Client: The target is a phage head-tail adaptor from Aneurinibacillus, possibly just one domain of it: MAEGTVIQPRYLDVIRDAADAAVAKSLVTINGEQKEFPIYRTLVDGYKIRKYIYIQNDTGHITNAVLLDHTGNQLAIKTHNVQKGTDGFVICFELEIKLEVK

The starting antibody Fv, numbered sequentially along each chain, is: VH: DVQLQESGPSLVKPSQTLSLTCSVTGDSVARNGWSWIRKFPGNRLEYMGYVDKKGKTHYNPSLKSRISITRDTSKNQYYLDLNSVTTEDTATYYCANLNLFYWGQGTLVTVSA VL: DIVLTQSPATLSVTPGNSVSLSCRASQSIEEEFHWYQQKSHESPRLLIKYADELASGIPSRFRGRGRGTRFRLSINSVETEDFGMYFCQQLYLLPETFGGGTKLEIK

Predicted complex (target, then binder):
Amino acid sequence: MAEGTVIQPRYLDVIRDAADAAVAKSLVTINGEQKEFPIYRTLVDGYKIRKYIYIQNDTGHITNAVLLDHTGNQLAIKTHNVQKGTDGFVICFELEIKLEVK
Amino acid sequence: DVQLQESGPSLVKPSQTLSLTCSVTGDSVARNGWSWIRKFPGNRLEYMGYVDKKGKTHYNPSLKSRISITRDTSKNQYYLDLNSVTTEDTATYYCANLNLFYWGQGTLVTVSA
Amino acid sequence: DIVLTQSPATLSVTPGNSVSLSCRASQSIEEEFHWYQQKSHESPRLLIKYADELASGIPSRFRGRGRGTRFRLSINSVETEDFGMYFCQQLYLLPETFGGGTKLEIK
Repeated sequence: MAEGTVIQPRYLDVIRDAADAAVAKSLVTINGEQKEFPIYRTLVDGYKIRKYIYIQNDTGHITNAVLLDHTGNQLAIKTHNVQKGTDGFVICFELEIKLEVK
Repeated sequence: DVQLQESGPSLVKPSQTLSLTCSVTGDSVARNGWSWIRKFPGNRLEYMGYVDKKGKTHYNPSLKSRISITRDTSKNQYYLDLNSVTTEDTATYYCANLNLFYWGQGTLVTVSA
Repeated sequence: DIVLTQSPATLSVTPGNSVSLSCRASQSIEEEFHWYQQKSHESPRLLIKYADELASGIPSRFRGRGRGTRFRLSINSVETEDFGMYFCQQLYLLPETFGGGTKLEIK
């Protein structure tokens, strides 16, 4: 028999759900100024989570986006270099949940 | 193992409300988001809208105030109401999950006098 | 709304040959893009998710490519079961929109 820890699907499910619930909002830098945006939608595919942020009316240079937890701590950071015009713009954070045993 | 099944009338008269039910098995309606899509004669698909797991809705602006998507989590069902229909609303109606990975069988609804 | 333009409208092919279908978006949608197959009297079937990821249960003869505004679906060595309608779909902005379809038919 192989020795060692075997991760059960339930453990990954719990971790995925916790990771999803941790995200409260986003902070996007536009023209050098940070602005808060709600999470537009979340799509889940197995252990991949996609958090979408929609910027509809703002225009200008988007350089940074950050996911925040409910107390304002940074969870994920994504750099951009996009000059946004009048079309809507979507930022997607794709996160994959993995658990490794050492 | 998610399965979706549309049900409702196959014929609706102009000016009436088209009402459809989607029954979901293999998943909880309360835990996910759910969509309605329709296919017109001539194979044009139109995304109609969705309800998310928090119960918030988003509708295609082309349908404006005519559309309502609701759910009943105790029955594990969600619903489409489309008001003031015309013959141009004749289509096959599909329910689907939010990311459109799982689709129902589709139900043809004809709008005519 | 984001417009997806599929070409060609109809593609005739002899089984065993390979084909490529195009879908073009009216603005960049990055990889927020899916391909579906729909046969007569059936619901749409997901083939390719996020431009290039093969959906569960789909044969490896299907391949998706693209990012931004130009997307292609390739079918290597078409089989008789592959005839039907093919639709592209964007999920970059709501409302999600679909292409007008490509009919794949036997030559």

Consultant: All structures and effects on binding here are computed, and none has been tested by experiment.

Client: What does VH N99->D do? That CDR-H3 asparagine rests against target L43.

Consultant: It is predicted to weaken binding. The aspartate keeps L43 and forms a salt bridge with target R41, but the binder shifts. Despite new contacts with target V44, VH L98 loses L43, VH F101 loses target D45, and VL E32 loses its hydrogen bond to target Y52. Those losses probably outweigh the new bridge, so N99 stays.

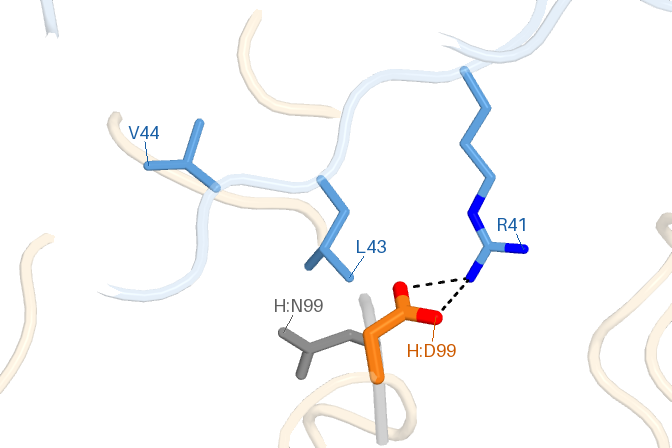
VH N99->D is shown with target R41, L43 and V44, with the old side chain gray, the new one orange and target residues blue. In every panel, a dashed line is a polar contact in that particular model; the description keeps to bonds found in a majority of the models.

Client: In the same loop, VH F101 lies against target D45. What about F101->K?

Consultant: Predicted binding weakens sharply, and no reliable bound arrangement emerges. Lysine could in principle pair with D45, but a flexible, charged chain may be a poor substitute for a flat ring. F101 is kept.

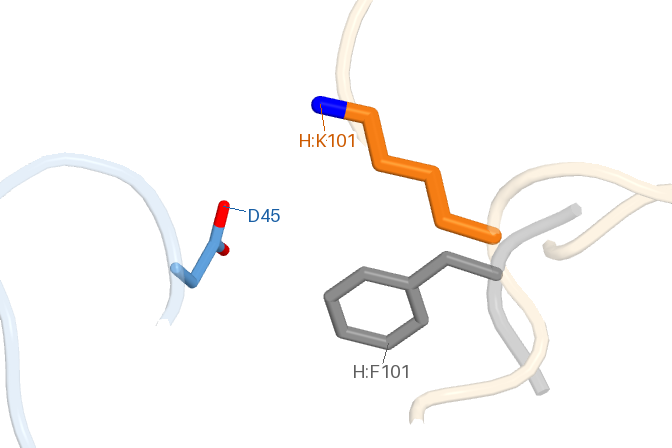
VH F101->K is shown with target D45.

Client: Back at the asparagine touching target L43, how does VH N99->F fare?

Consultant: This candidate is predicted to bind far more weakly, and its placement on the target is uncertain. Phenylalanine may be too bulky here. Together with the aspartate result, that suggests the site prefers a small, neutral side chain.

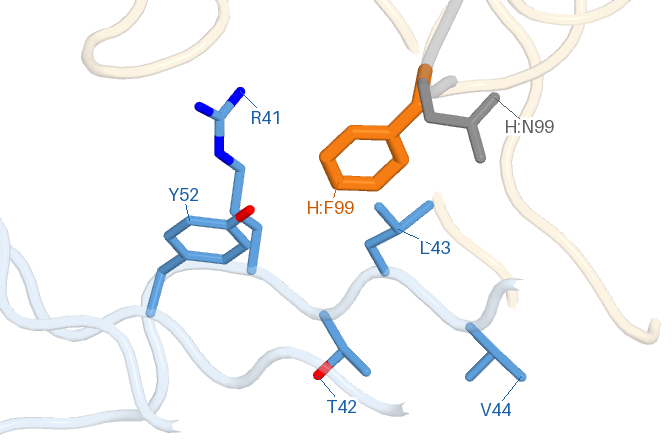
VH N99->F is shown among target R41, T42, L43, V44 and Y52.

Client: VL Y92, in CDR-L3, sits against target F89 and V90 and hydrogen-bonds to the V90 backbone. What happens with Y92->L?

Consultant: The mutation is expected to weaken binding. Leucine still touches V90, and VL L91 picks up target L43, but the F89 contact and the hydrogen bond disappear. Tyrosine seems to suit this strand by combining broad packing with hydrogen bonding, and it remains.

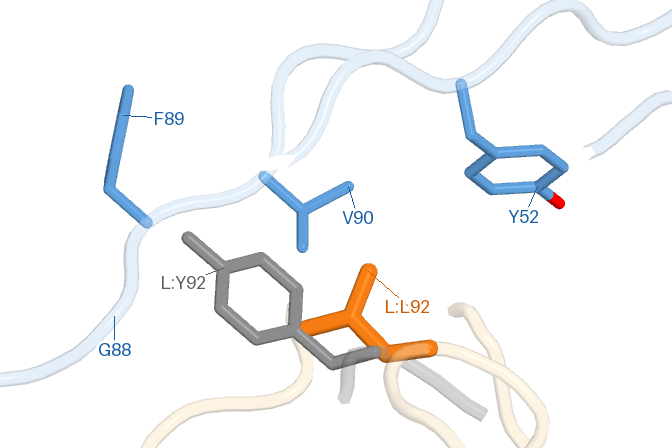
VL Y92->L is shown with target Y52, G88, F89 and V90.

Client: And VL E96->P, at the CDR-L3 glutamate that makes a salt bridge with target R41?

Consultant: A large loss of binding is predicted, with no dependable model of the complex. Proline removes the negative charge and constrains the backbone, and either could contribute.

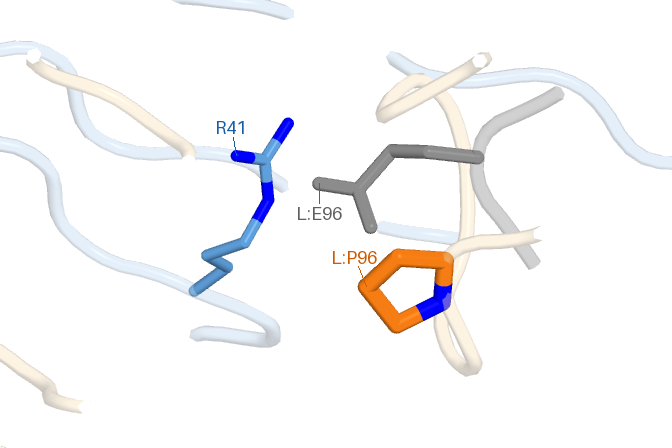
VL E96->P is shown with target R41.

Client: Suppose the ring against target D45 gains a hydroxyl, with VH F101->Y?

Consultant: Predicted binding is essentially unchanged. Tyrosine preserves the packing and adds a hydrogen bond to D45, which may only repay the cost of taking both groups out of water. The starting sequence is still the best design so far.

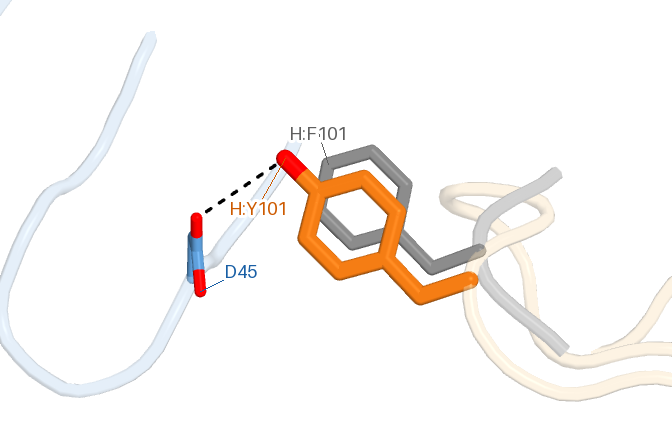
VH F101->Y is shown with target D45.

Client: How about VH F101->M, at that same contact with target D45?

Consultant: Methionine is predicted to weaken binding greatly, leaving no trustworthy bound structure. Being hydrophobic is apparently not enough. Phenylalanine and tyrosine are tolerated while lysine and methionine are not, which points to a need for an aromatic ring.

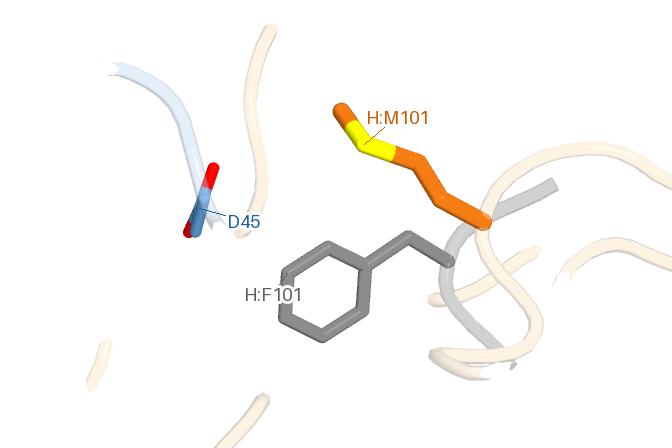
VH F101->M is shown with target D45.

Client: VL L93, in CDR-L3, nestles against target Y54, G88 and V90. What does L93->D give?

Consultant: Much weaker predicted binding, and the Fv cannot be placed with confidence. This patch is largely nonpolar, so burying a carboxylate there is probably costly. Nearby target D87 might also repel it.

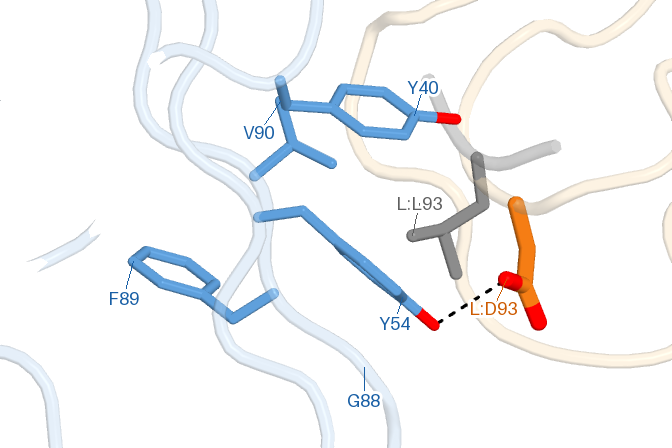
VL L93->D is shown with target Y40, Y54, G88, F89 and V90.

Client: VL L91, also in CDR-L3, hydrogen-bonds to target R41 through its backbone. What about L91->G?

Consultant: That is predicted to weaken binding severely, with no convincing complex. Glycine retains the backbone atoms, so the hydrogen bond alone doesn't explain it. Removing the side chain may leave a cavity or make the loop too flexible. The starting design stands.

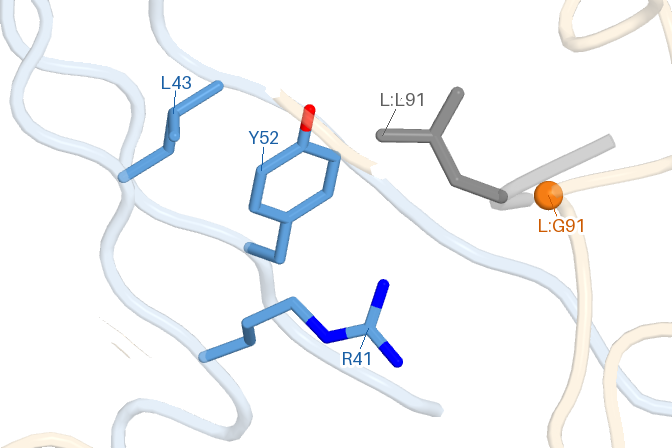
VL L91->G is shown with target R41, L43 and Y52.

Client: VH H58, in CDR-H2, has no consistent contact with the target. What comes of H58->F?

Consultant: It is predicted to strengthen binding, and this candidate becomes the best design so far. Phenylalanine makes no lasting contact either, so the contacts don't explain the gain. An effect on packing within the Fv is possible, but speculative.

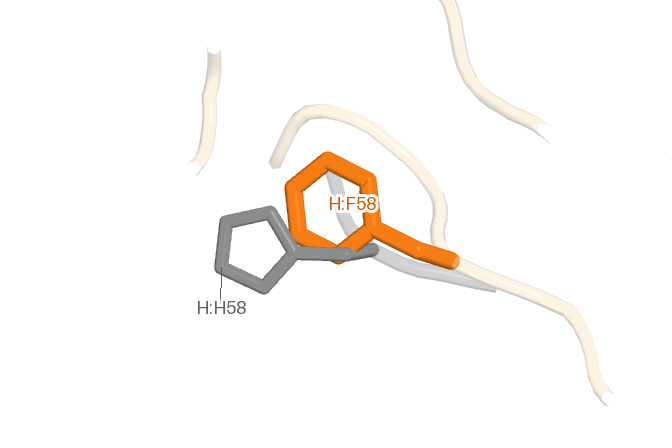
VH H58->F is shown, with no target residue close enough to draw.

Client: With VH F58 in place, VL L93 touches target Y40, Y54 and V90. How does L93->I compare?

Consultant: Predicted binding strengthens, so I93 joins F58 in the best design so far. Isoleucine lies against Y54 and target G88, while VL Q27 gains a contact with target D87 and a hydrogen bond to the G88 backbone. The side chain stays nonpolar, and its branching nearer the backbone may seat the binder better against that target loop.

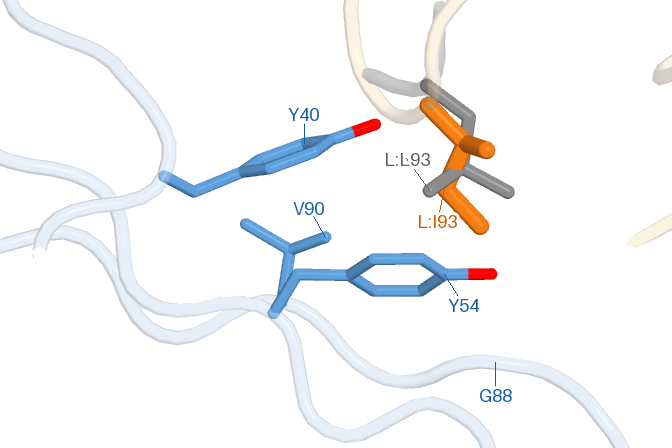
VL L93->I is shown with target Y40, Y54, G88 and V90.

Client: Then VL I93->Q, replacing the isoleucine against target Y54 and G88?

Consultant: Binding is expected to weaken. Glutamine holds on to Y54 but loses G88, and its amide finds no hydrogen-bond partner on the target. As with aspartate, a polar group seems ill suited to this patch, so I93 is retained.

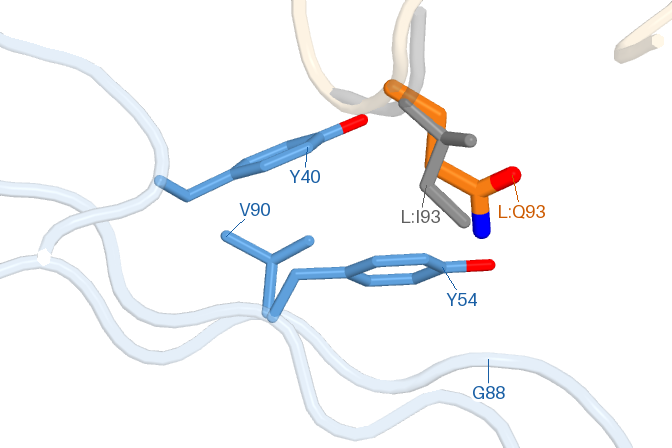
VL I93->Q is shown with target Y40, Y54, G88 and V90.

Client: What does VL E96->D do to the glutamate's salt bridge with target R41, and to binding?

Consultant: The prediction is stronger binding, and D96 is carried forward with VH F58 and VL I93. The salt bridge survives, although the backbone hydrogen bond from VL L91 to R41 is lost. The shorter side chain may hold the charge in a better position, with less flexibility to give up on binding.

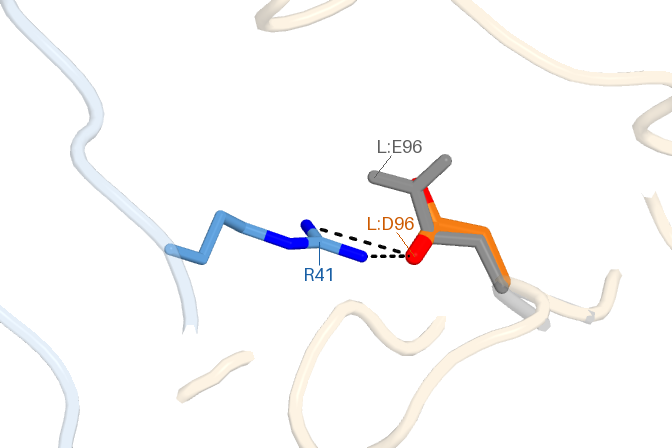
VL E96->D is shown with target R41.

Client: And if that aspartate, paired with target R41, is replaced through VL D96->F?

Consultant: Predicted binding weakens, so D96 stays. The ring lies against R41, and the backbones of VL L91 and Y92 gain hydrogen bonds to it, but the salt bridge is gone. VL L94 also loses its R41 contact, and VH N99 trades a hydrogen bond to the target V44 backbone for packing on target L43. Across the variants at this position, a negative charge appears to be R41's best partner.

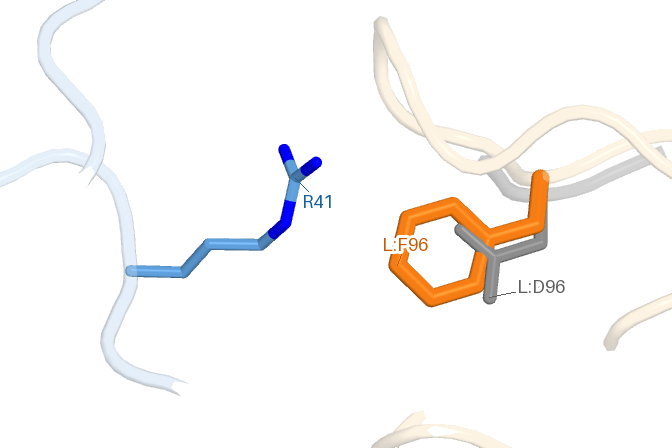
VL D96->F is shown with target R41.

Client: In the best design so far, VL L91 only grazes target R41, L43 and Y52. What about L91->F?

Consultant: It makes little difference to predicted binding, and L91 is kept. The ring does settle against L43, without evident benefit. Given the glycine result, this position seems to need some hydrophobic bulk, with leucine already supplying enough.

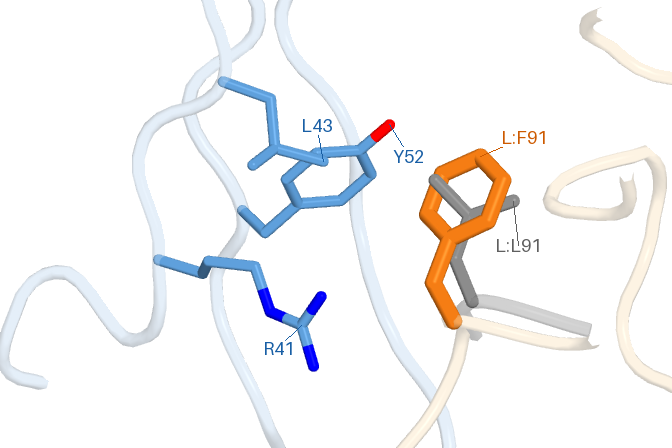
VL L91->F is shown with target R41, L43 and Y52.

Client: VH Y50, in CDR-H2, just brushes target Y40. How does Y50->F fare?

Consultant: Binding is predicted to stay about level, so Y50 remains. Phenylalanine has no persistent target contact, and the hydroxyl it lacks probably contributes little.

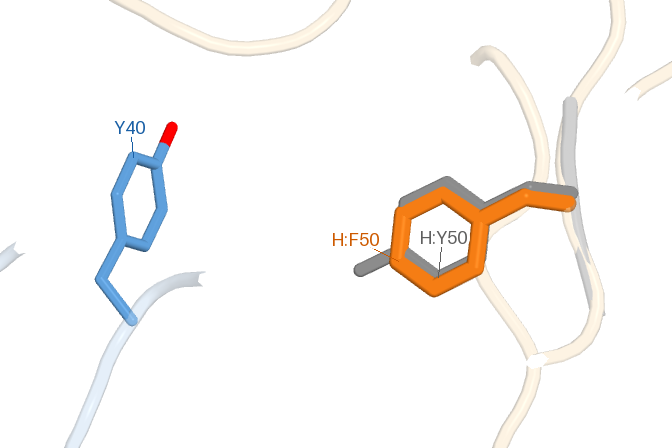
VH Y50->F is shown with target Y40.

Client: Which design is best overall?

Consultant: The one combining VH H58->F, VL L93->I and VL E96->D. It is predicted to bind far more strongly than the start, and its interface is modeled with confidence. Its sequence is: VH: DVQLQESGPSLVKPSQTLSLTCSVTGDSVARNGWSWIRKFPGNRLEYMGYVDKKGKTFYNPSLKSRISITRDTSKNQYYLDLNSVTTEDTATYYCANLNLFYWGQGTLVTVSA VL: DIVLTQSPATLSVTPGNSVSLSCRASQSIEEEFHWYQQKSHESPRLLIKYADELASGIPSRFRGRGRGTRFRLSINSVETEDFGMYFCQQLYILPDTFGGGTKLEIK

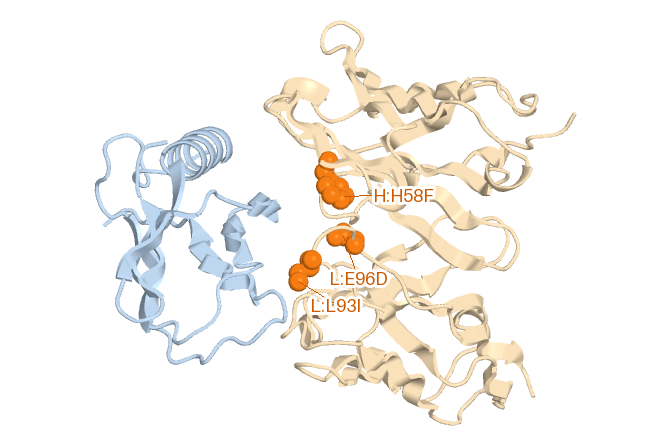
The whole final complex is shown with the target pale blue, the binder pale orange and the side chains that differ from the start as orange spheres.

Client: So what does this target want from a binder?

Consultant: The predictions favor a CDR-L3 that combines charge pairing with close packing on the target's strands. That means an acid at VL 96 for target R41, preferably aspartate, and a nonpolar residue at VL 93 for target Y54 and G88, preferably isoleucine. They also favor tyrosine at VL 92 against target F89 and V90, and leucine or phenylalanine at VL 91.

In CDR-H3, they favor an aromatic ring at VH 101 against target D45, and the small, neutral asparagine at VH 99 beside target L43 and V44. Phenylalanine at VH 58 is preferred for reasons that remain unclear.

The final model also has salt bridges from VH K53 to target D20, VL K49 to target D45 and VL E53 to target R50. VL E32 hydrogen-bonds to target Y52, VL Y50 to target R50, and VL L94, through the backbone, to target Y40. None of these positions is varied, so their importance is uncertain.

The predictions argue against polar residues at VL 93, glycine at VL 91, losing the acid at VL 96, flexible chains at VH 101, and a bulky ring or an acid at VH 99. An added salt bridge or hydrogen bond does not by itself improve predicted binding, especially when it displaces existing contacts.